# Designing a minibinder for FabG1

The target is the bacterial 3-oxoacyl-[acyl-carrier-protein] reductase FabG1.

Target sequence: MRERGWGRVITIGGGLASQPLNAHPQYNATLAARHNLAVSLARELKGTGVTSNIVSPGAILVEATKDLVTSIGPARGWGRTWDEIQPNAVQALIPNDQERFGEPDEIAAAVAYLCSDYAQYISGVTIRVDGGLTRSAF

Starting binder sequence: SIYFATEEEYEEELEEQIKENFEEDGERGVALFFNDNGEYFFGIIVADSEEELKEIAKKEIKIAFQ

A model of the two together, with the target as the first chain:
């Protein structure tokens, strides 16, 4: 008789050093491959008490991205200050419904939720934290 | 960080880590798995409380997005 454990396998989809200008179609192809892998891992973990899920980030603001976008923003007509530049840059380069980049803390929050006991019935899925970038229902 | 050459290799290592770290009562294990453009690696977190586990996991995620 198998002994039950507890665990969370949490895969961060896409690259760890997300580039601010990654092509949207390339990122979506990577997401599809990751979804299939998460489901496969969930099947391997059947009966163990361990869940397997993906957190799929959208475009996340890191310092290098902010520096680049700020440096080219005035020439692109996006504005002069970050508050002016960011929404225009996002909508020109990688549009989403929040009209901004995400923050690392927003990805961290999703991961922390998956670490809780409240997430024990969540397995084999991709949780998108992307401001509405991905238009698919799945 | 541990690098794997194939998906099969990382699945085998994960199964081993589940056996070693996740089957004991009172301990909570999380495997954070990262794919950075074809390089697979992960870290294992084991903690006695949900609060501690969550704080460590949040820190690791923020480091990953530096």
């Amino acid at each position: 008789m198998r002994e039950r454990g507890w665990g969370r396998v949490i895969t961060i989809g896409g690259g760890l050093a997300s580039q601010p200008l990654n092509a949207h179609p390339q990122y979506n192809a990577t997401l599809a491959a990751r979804h299939n892998l998460a489901v496969s891992l969930a099947r391997e973990l059947k009966g163990t008490g361990v869940t397997s899920n993906i957190v799929s980030p959208g475009a996340i603001l890191v310092e290098a991205t902010k520096d680049l976008v700020t440096s080219i923003g005035p020439a692109r007509g996006w504005g002069r200050t970050w508050d002016e530049i960011q929404p225009n840059a996002v909508q020109a380069l990688i549009p989403n419904d929040q009209e901004r980049f995400g923050e690392p803390d927003e990805i961290a929050a999703a991961v922390a939720y998956l670490c809780s006991d409240y997430a024990q019935y969540i397995s084999g899925v991709t949780i998108r934290v992307d401001g509405g970038l991905t238009r698919s229902a799945f | 960080s541990i690098y794997f050459a194939t998906e099969e290799e990382y699945e085998e290592e994960l199964e081993e880590q589940i056996k070693e770290n996740f089957e004991e009562d009172g301990e909570r294990g999380v495997a954070l798995f990262f794919n950075d453009n074809g390089e697979y690696f992960f870290g294992i977190i084991v903690a006695d409380s949900e609060e501690e586990l969550k704080e460590i996991a949040k820190k690791e995620i923020k480091i990953a997005f530096q």

All structures and binding outcomes here are computed predictions, and none has been measured in an assay.

## Helix 2 and the body of strand 1

The first mutant carries A64I, in the binder's helix 2, where alanine only grazes target L16. Its predicted association with the target is on par with that of the template, the best design so far, which here remains the starting binder. I64 finds no lasting partner, so its extra bulk seems to go unused. Elsewhere, binder N35 gains a backbone hydrogen bond to target I12, while binder Y40 and L53 lose contact with target R34 and C115, respectively.

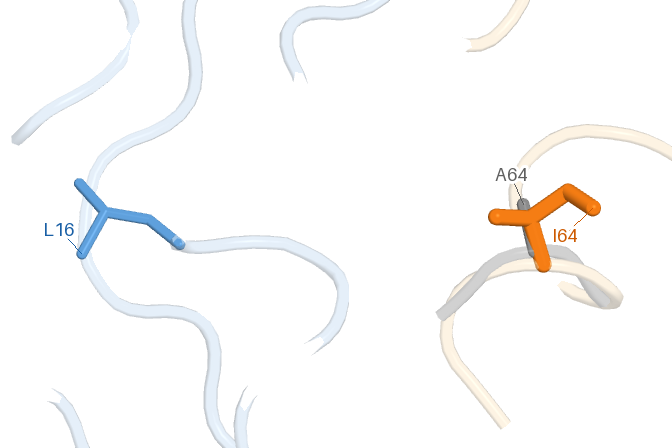
A64I near target L16, with the old side chain in gray, the new one in orange and target residues in blue. These views use one predicted model apiece and draw its polar contacts as dashes; some don't hold up in repeat predictions, and the text doesn't count them.

L32K changes a leucine in the binder's strand 1 that rests against target I10. If this mutation goes ahead, the template is expected to be the far better binder. The mutant has no reliable placement on the target. Lysine probably pays heavily for bringing a charge into a hydrophobic contact.

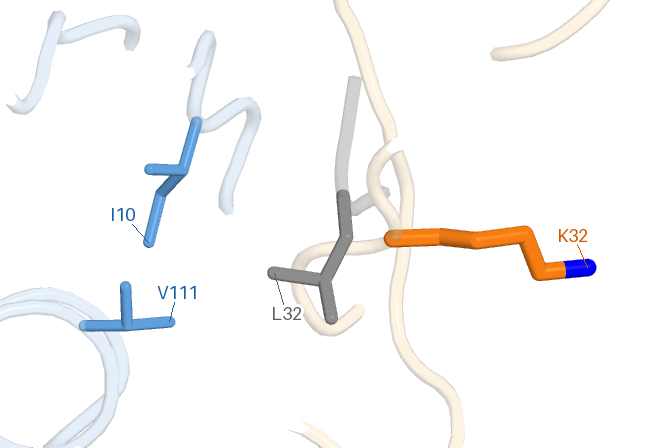
L32K with target I10 and V111.

R28Q alters the start of strand 1, where arginine lies against target W6 and forms a salt bridge with target D117. Following this mutation, predicted binding is reduced. The model cannot dock the mutant with confidence. Glutamine is polar but neutral, so the lost charge pairing is a likely cause.

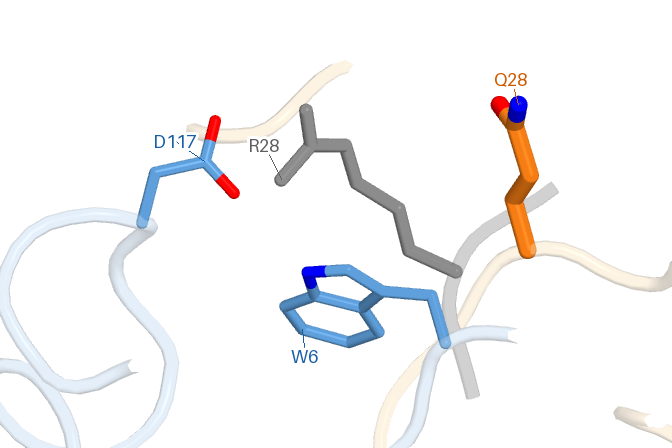
R28Q laid onto the template's pose, with target W6 and D117.

A31S falls in the middle of strand 1, where the binder's backbone hydrogen-bonds to target R8 and I10, pairing strand with strand. Predicted binding after A31S is much weaker. No dependable complex emerges. Serine adds only a hydroxyl, which suggests that this site is enclosed and cannot satisfy a polar group.

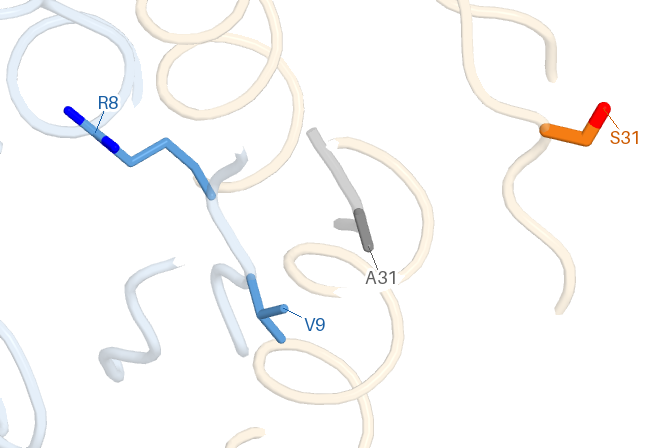
A31S laid onto the template's pose, with target R8 and V9.

A31T replaces the same backbone-paired alanine with threonine. Introducing it sharply decreases the binder's predicted affinity. The binding arrangement is again uncertain. Threonine generally suits β-strands, but its hydroxyl and added bulk apparently outweigh that advantage here.

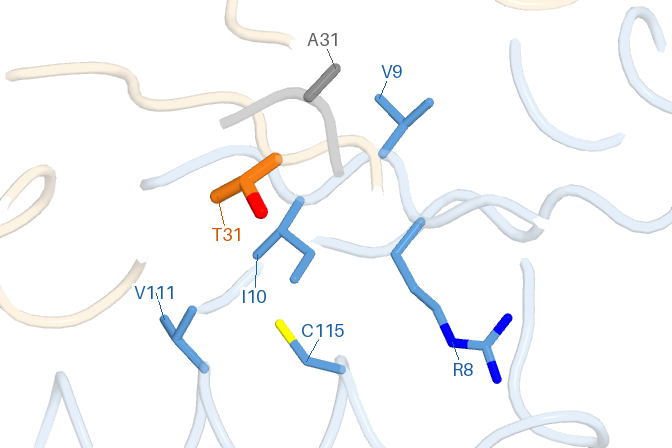
A31T laid onto the template's pose, with target R8, V9, I10, V111 and C115.

F33Y lies further along the strand, where phenylalanine contacts target T11 and its backbone bonds to target I10 and I12. If this mutation is engineered into the binder, the target is expected to find it an essentially unchanged partner. Y33 keeps those interactions and also reaches target R34. The hydroxyl seems to fit without adding much, and the starting binder remains the template.

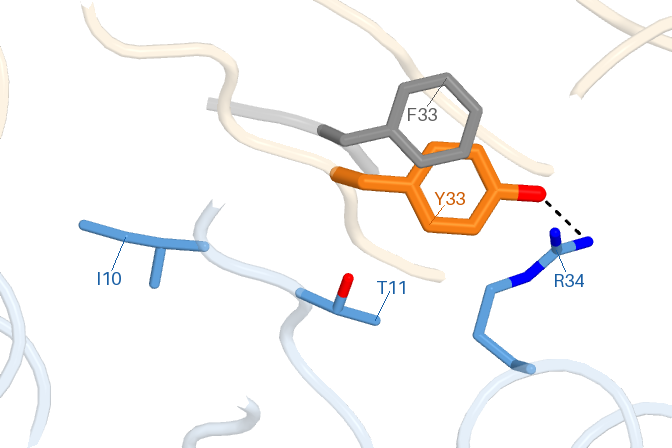
F33Y with target I10, T11 and R34.

## Helix 2 and the far end of strand 1

F65V changes a ring near the end of helix 2 that nestles among target P57, I60, P104 and I107. For the binder carrying it, the predicted association is strongly disfavored relative to the template. Its position on the target becomes unreliable. Valine is hydrophobic too, but is probably too short to fill this patch, and it is also a poorer helix former.

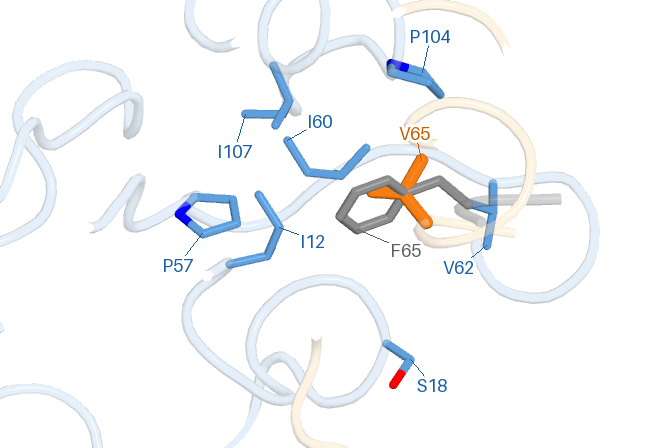
F65V with target P57, I60, P104, I107 and neighboring residues.

D36K reverses a charge at the end of strand 1, where aspartate touches target L16. If it goes ahead, the template is predicted to be the better binder by a wide margin. The model offers no trustworthy complex. The contact with leucine does not explain so large an effect, though aspartate may help shape the turn that follows the strand.

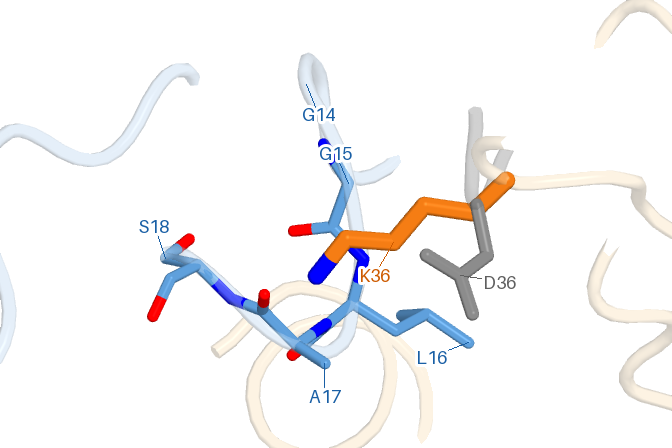
D36K laid onto the template's pose, with the target segment from G14 to S18.

F34P replaces a strand 1 phenylalanine that leans on target I12. Following this mutation, predicted binding is greatly reduced. The mutant settles into no convincing binding position. Proline removes a large hydrophobic surface and also constrains the backbone, and either change could be responsible.

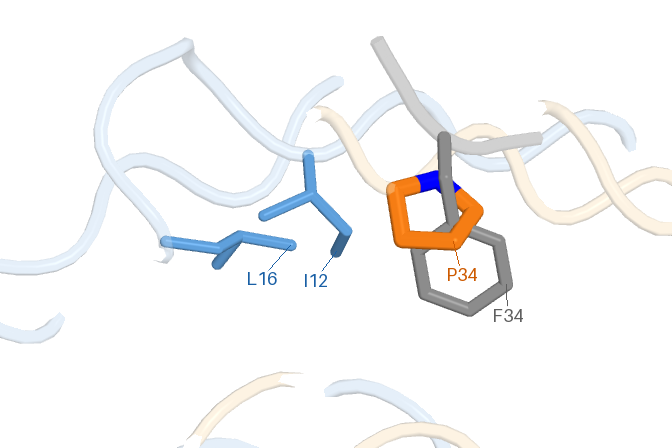
F34P with target I12 and L16.

N35P puts proline at the next position, where asparagine contacts target R34. Predicted binding after this mutation is about the same. P35 rests against target I12 instead. Position 35 lies just past the template's backbone bonds to the target, which may be why it accepts proline.

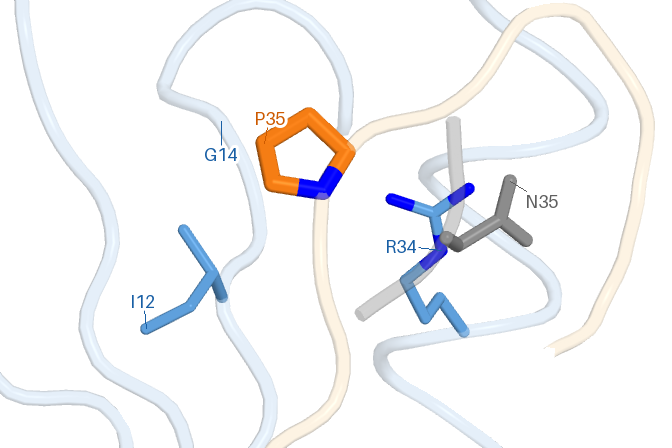
N35P with target I12, G14 and R34.

L53D changes a helix 2 leucine that sits against target W6 and C115. Introducing it greatly decreases predicted affinity. No well-defined complex is obtained. A carboxylate is costly to strip of water, and these nonpolar partners probably offer little in return. The template is still the starting binder.

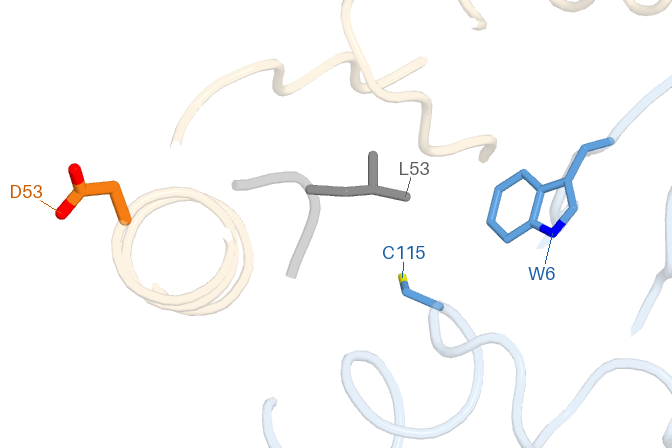
L53D laid onto the template's pose, with target W6 and C115.

## Helix 1 and the adjoining strand

F22L lies in the binder's helix 1, where phenylalanine touches target G7 and V50 and makes a backbone hydrogen bond with target W6. If this mutation is engineered into the binder, the target is predicted to find it a tighter partner. L22 keeps only the V50 contact, so the contacts alone do not explain the gain. A smaller hydrophobic side chain may let the helix seat more comfortably. This mutant becomes the template.

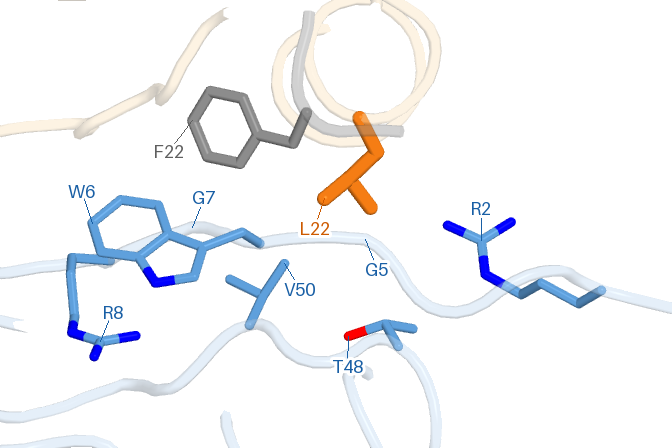
F22L with target W6, G7, V50 and surrounding residues.

G29Y adds a side chain to a strand 1 glycine whose backbone bonds to target R8. For the binder carrying it, the predicted association is on par with the template. Y29 preserves that bond and lies against target W6, G7 and V50, while binder L22 reaches target T48 and binder N35 meets target R34. There appears to be room for a ring, but more contact need not mean better binding. The mutation is not kept.

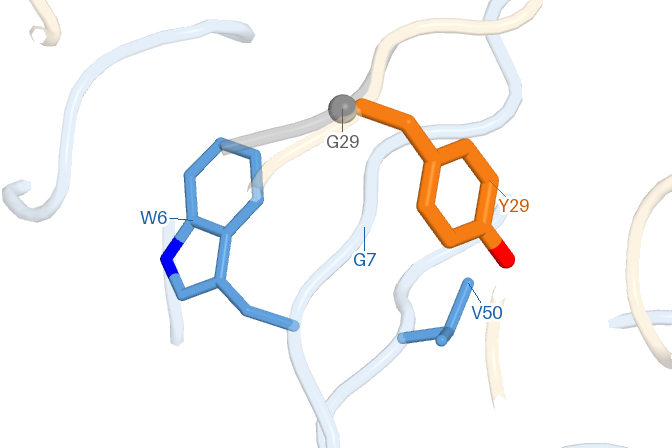
G29Y with target W6, G7 and V50.

A31W returns to the binder alanine whose backbone pairs with target R8 and I10. If it goes ahead, the template is expected to bind far better than the mutant. The model finds no credible placement. Tryptophan probably cannot fit without prying the strands apart. Taken with serine and threonine, it suggests that this site needs a side chain both small and nonpolar.

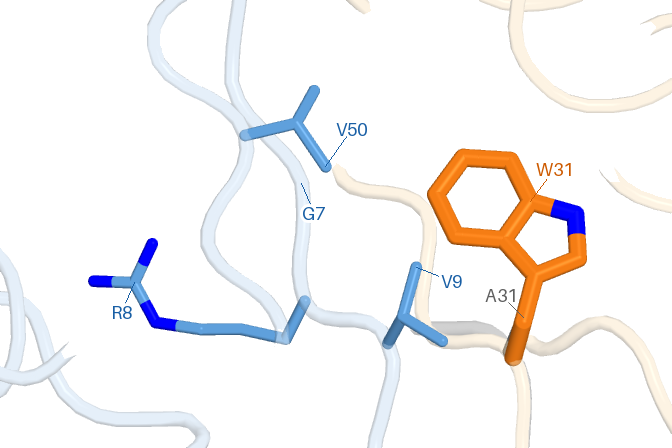
A31W with target G7, R8, V9 and V50.

F33V revisits the binder phenylalanine that touches target T11 and bonds through its backbone to target I10 and I12. Following this mutation, predicted binding is greatly enhanced. V33 retains all of those interactions. Binder L22 now also meets target G7 and R8, and binder D36 regains contact with target L16. Compact, β-branched valine favors a strand conformation and may let the surfaces settle closer, which would fit with tyrosine, another ring, making little difference. The template now carries F22L and F33V.

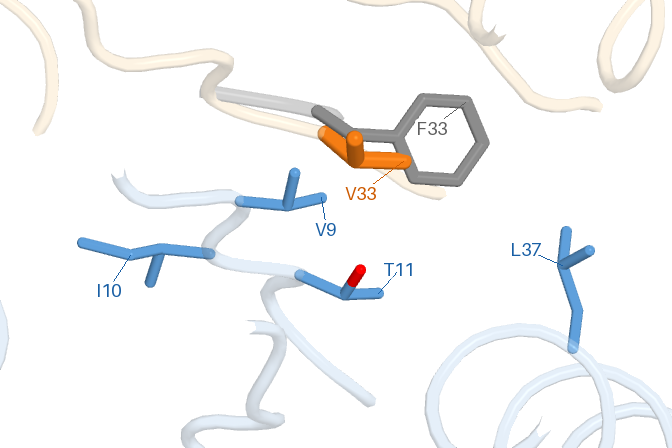
F33V with target V9, I10, T11 and L37.

## The two ends of strand 1

R28Y replaces the binder arginine that lies on target W6 and pairs with target D117. Predicted binding after this mutation is weaker. Y28 keeps the W6 contact but has no salt bridge. Binder F65 gains contact with target L16 as binder F41 loses it, binder L22 leaves target R8, and binder Y40 loses its hydrogen bond to target R34. As with glutamine, the missing positive charge is a likely cause.

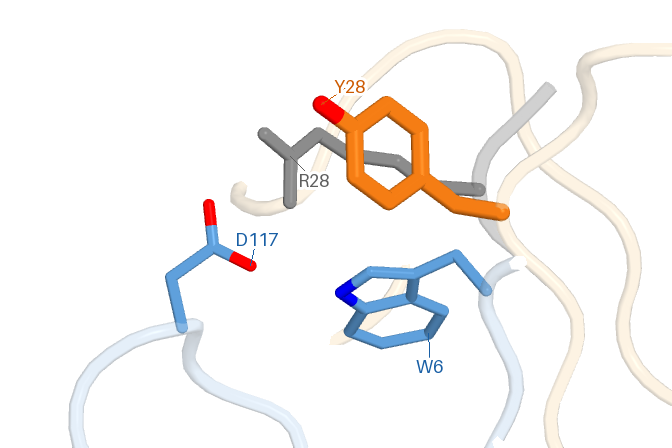
R28Y with target W6 and D117.

R28E puts an acid in place of that same arginine, beside target W6 and D117. Introducing it greatly decreases predicted affinity. E28 still touches W6, but the salt bridge is gone. Binder E15 picks up target S40, L41 and E44, while binder L22 loses target G7 and R8 and binder Y40 loses its packing with target R34. A negative charge near D117 plausibly adds repulsion, which would explain a larger loss than either neutral replacement causes.

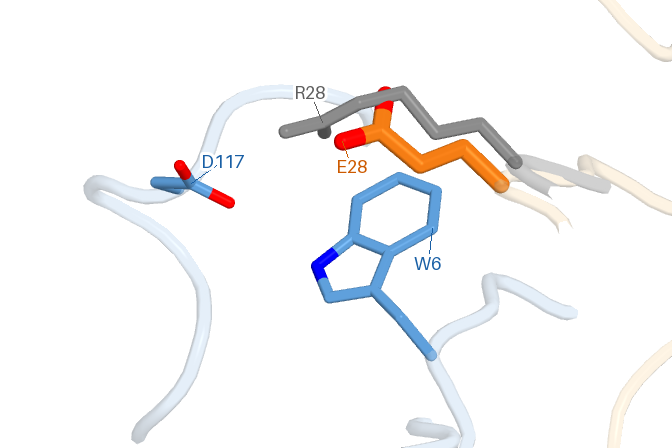
R28E with target W6 and D117.

N35E changes a binder asparagine that, in this template, only brushes target I12, G14, G15, L16, T30 and R34. If it is engineered into the binder, the target is expected to find it much the same partner. E35 forms a salt bridge with R34 and backbone bonds with I12 and G14. However, binder D36 and F41 lose target L16, and binder Y40 gives up its hydrogen bond to R34 while gaining contact with target L37. The gains and losses may cancel, and the mutation is not kept.

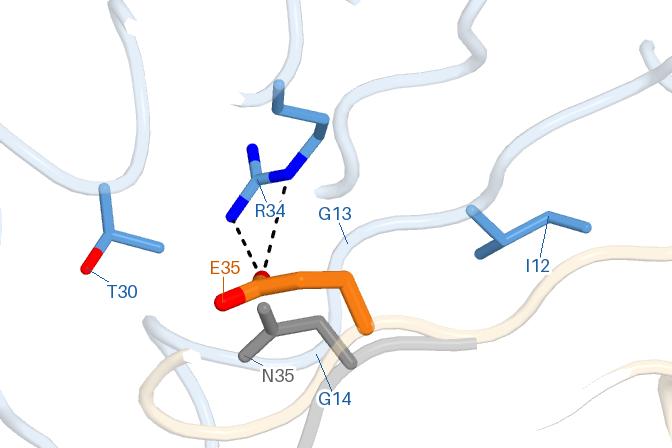
N35E with target I12, G13, G14, T30 and R34.

## What the target wants

The best design overall carries F22L and F33V, and is predicted to bind far better than the starting binder, with a confidently modelled interface.

Final binder sequence: SIYFATEEEYEEELEEQIKENLEEDGERGVALVFNDNGEYFFGIIVADSEEELKEIAKKEIKIAFQ

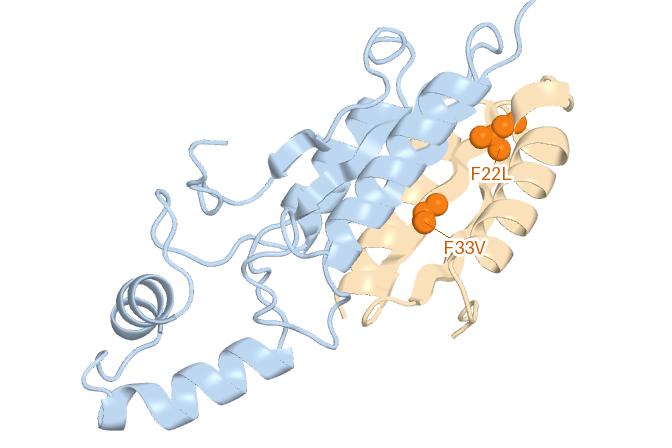
The final complex, with the target in pale blue, the binder in pale orange and the side chains that differ from the start as orange spheres.

The predictions favor a binder that pairs a strand with the target's own, using the backbone of binder positions 29, 31 and 33 against target R8, I10 and I12. Along this strand they favor alanine at 31, valine over an aromatic ring at 33, and hydrophobic L32 and F34 against target I10 and I12. Arginine is preferred at 28, beside target W6 and D117, and aspartate over lysine at 36.

In the binder's helices, the predictions favor leucine over phenylalanine at 22, next to target V50, leucine at 53 against target W6 and C115, and a large hydrophobic side chain at 65 for the patch around target P57 and I107. Binder positions 29, 35 and 64 accept the replacements tried with no clear predicted gain.

The changes to avoid, according to the predictions, are a charge at binder position 32 or 53, a hydroxyl or added bulk at 31, proline at 34, a short side chain at 65, and loss of the positive charge at 28, especially its reversal.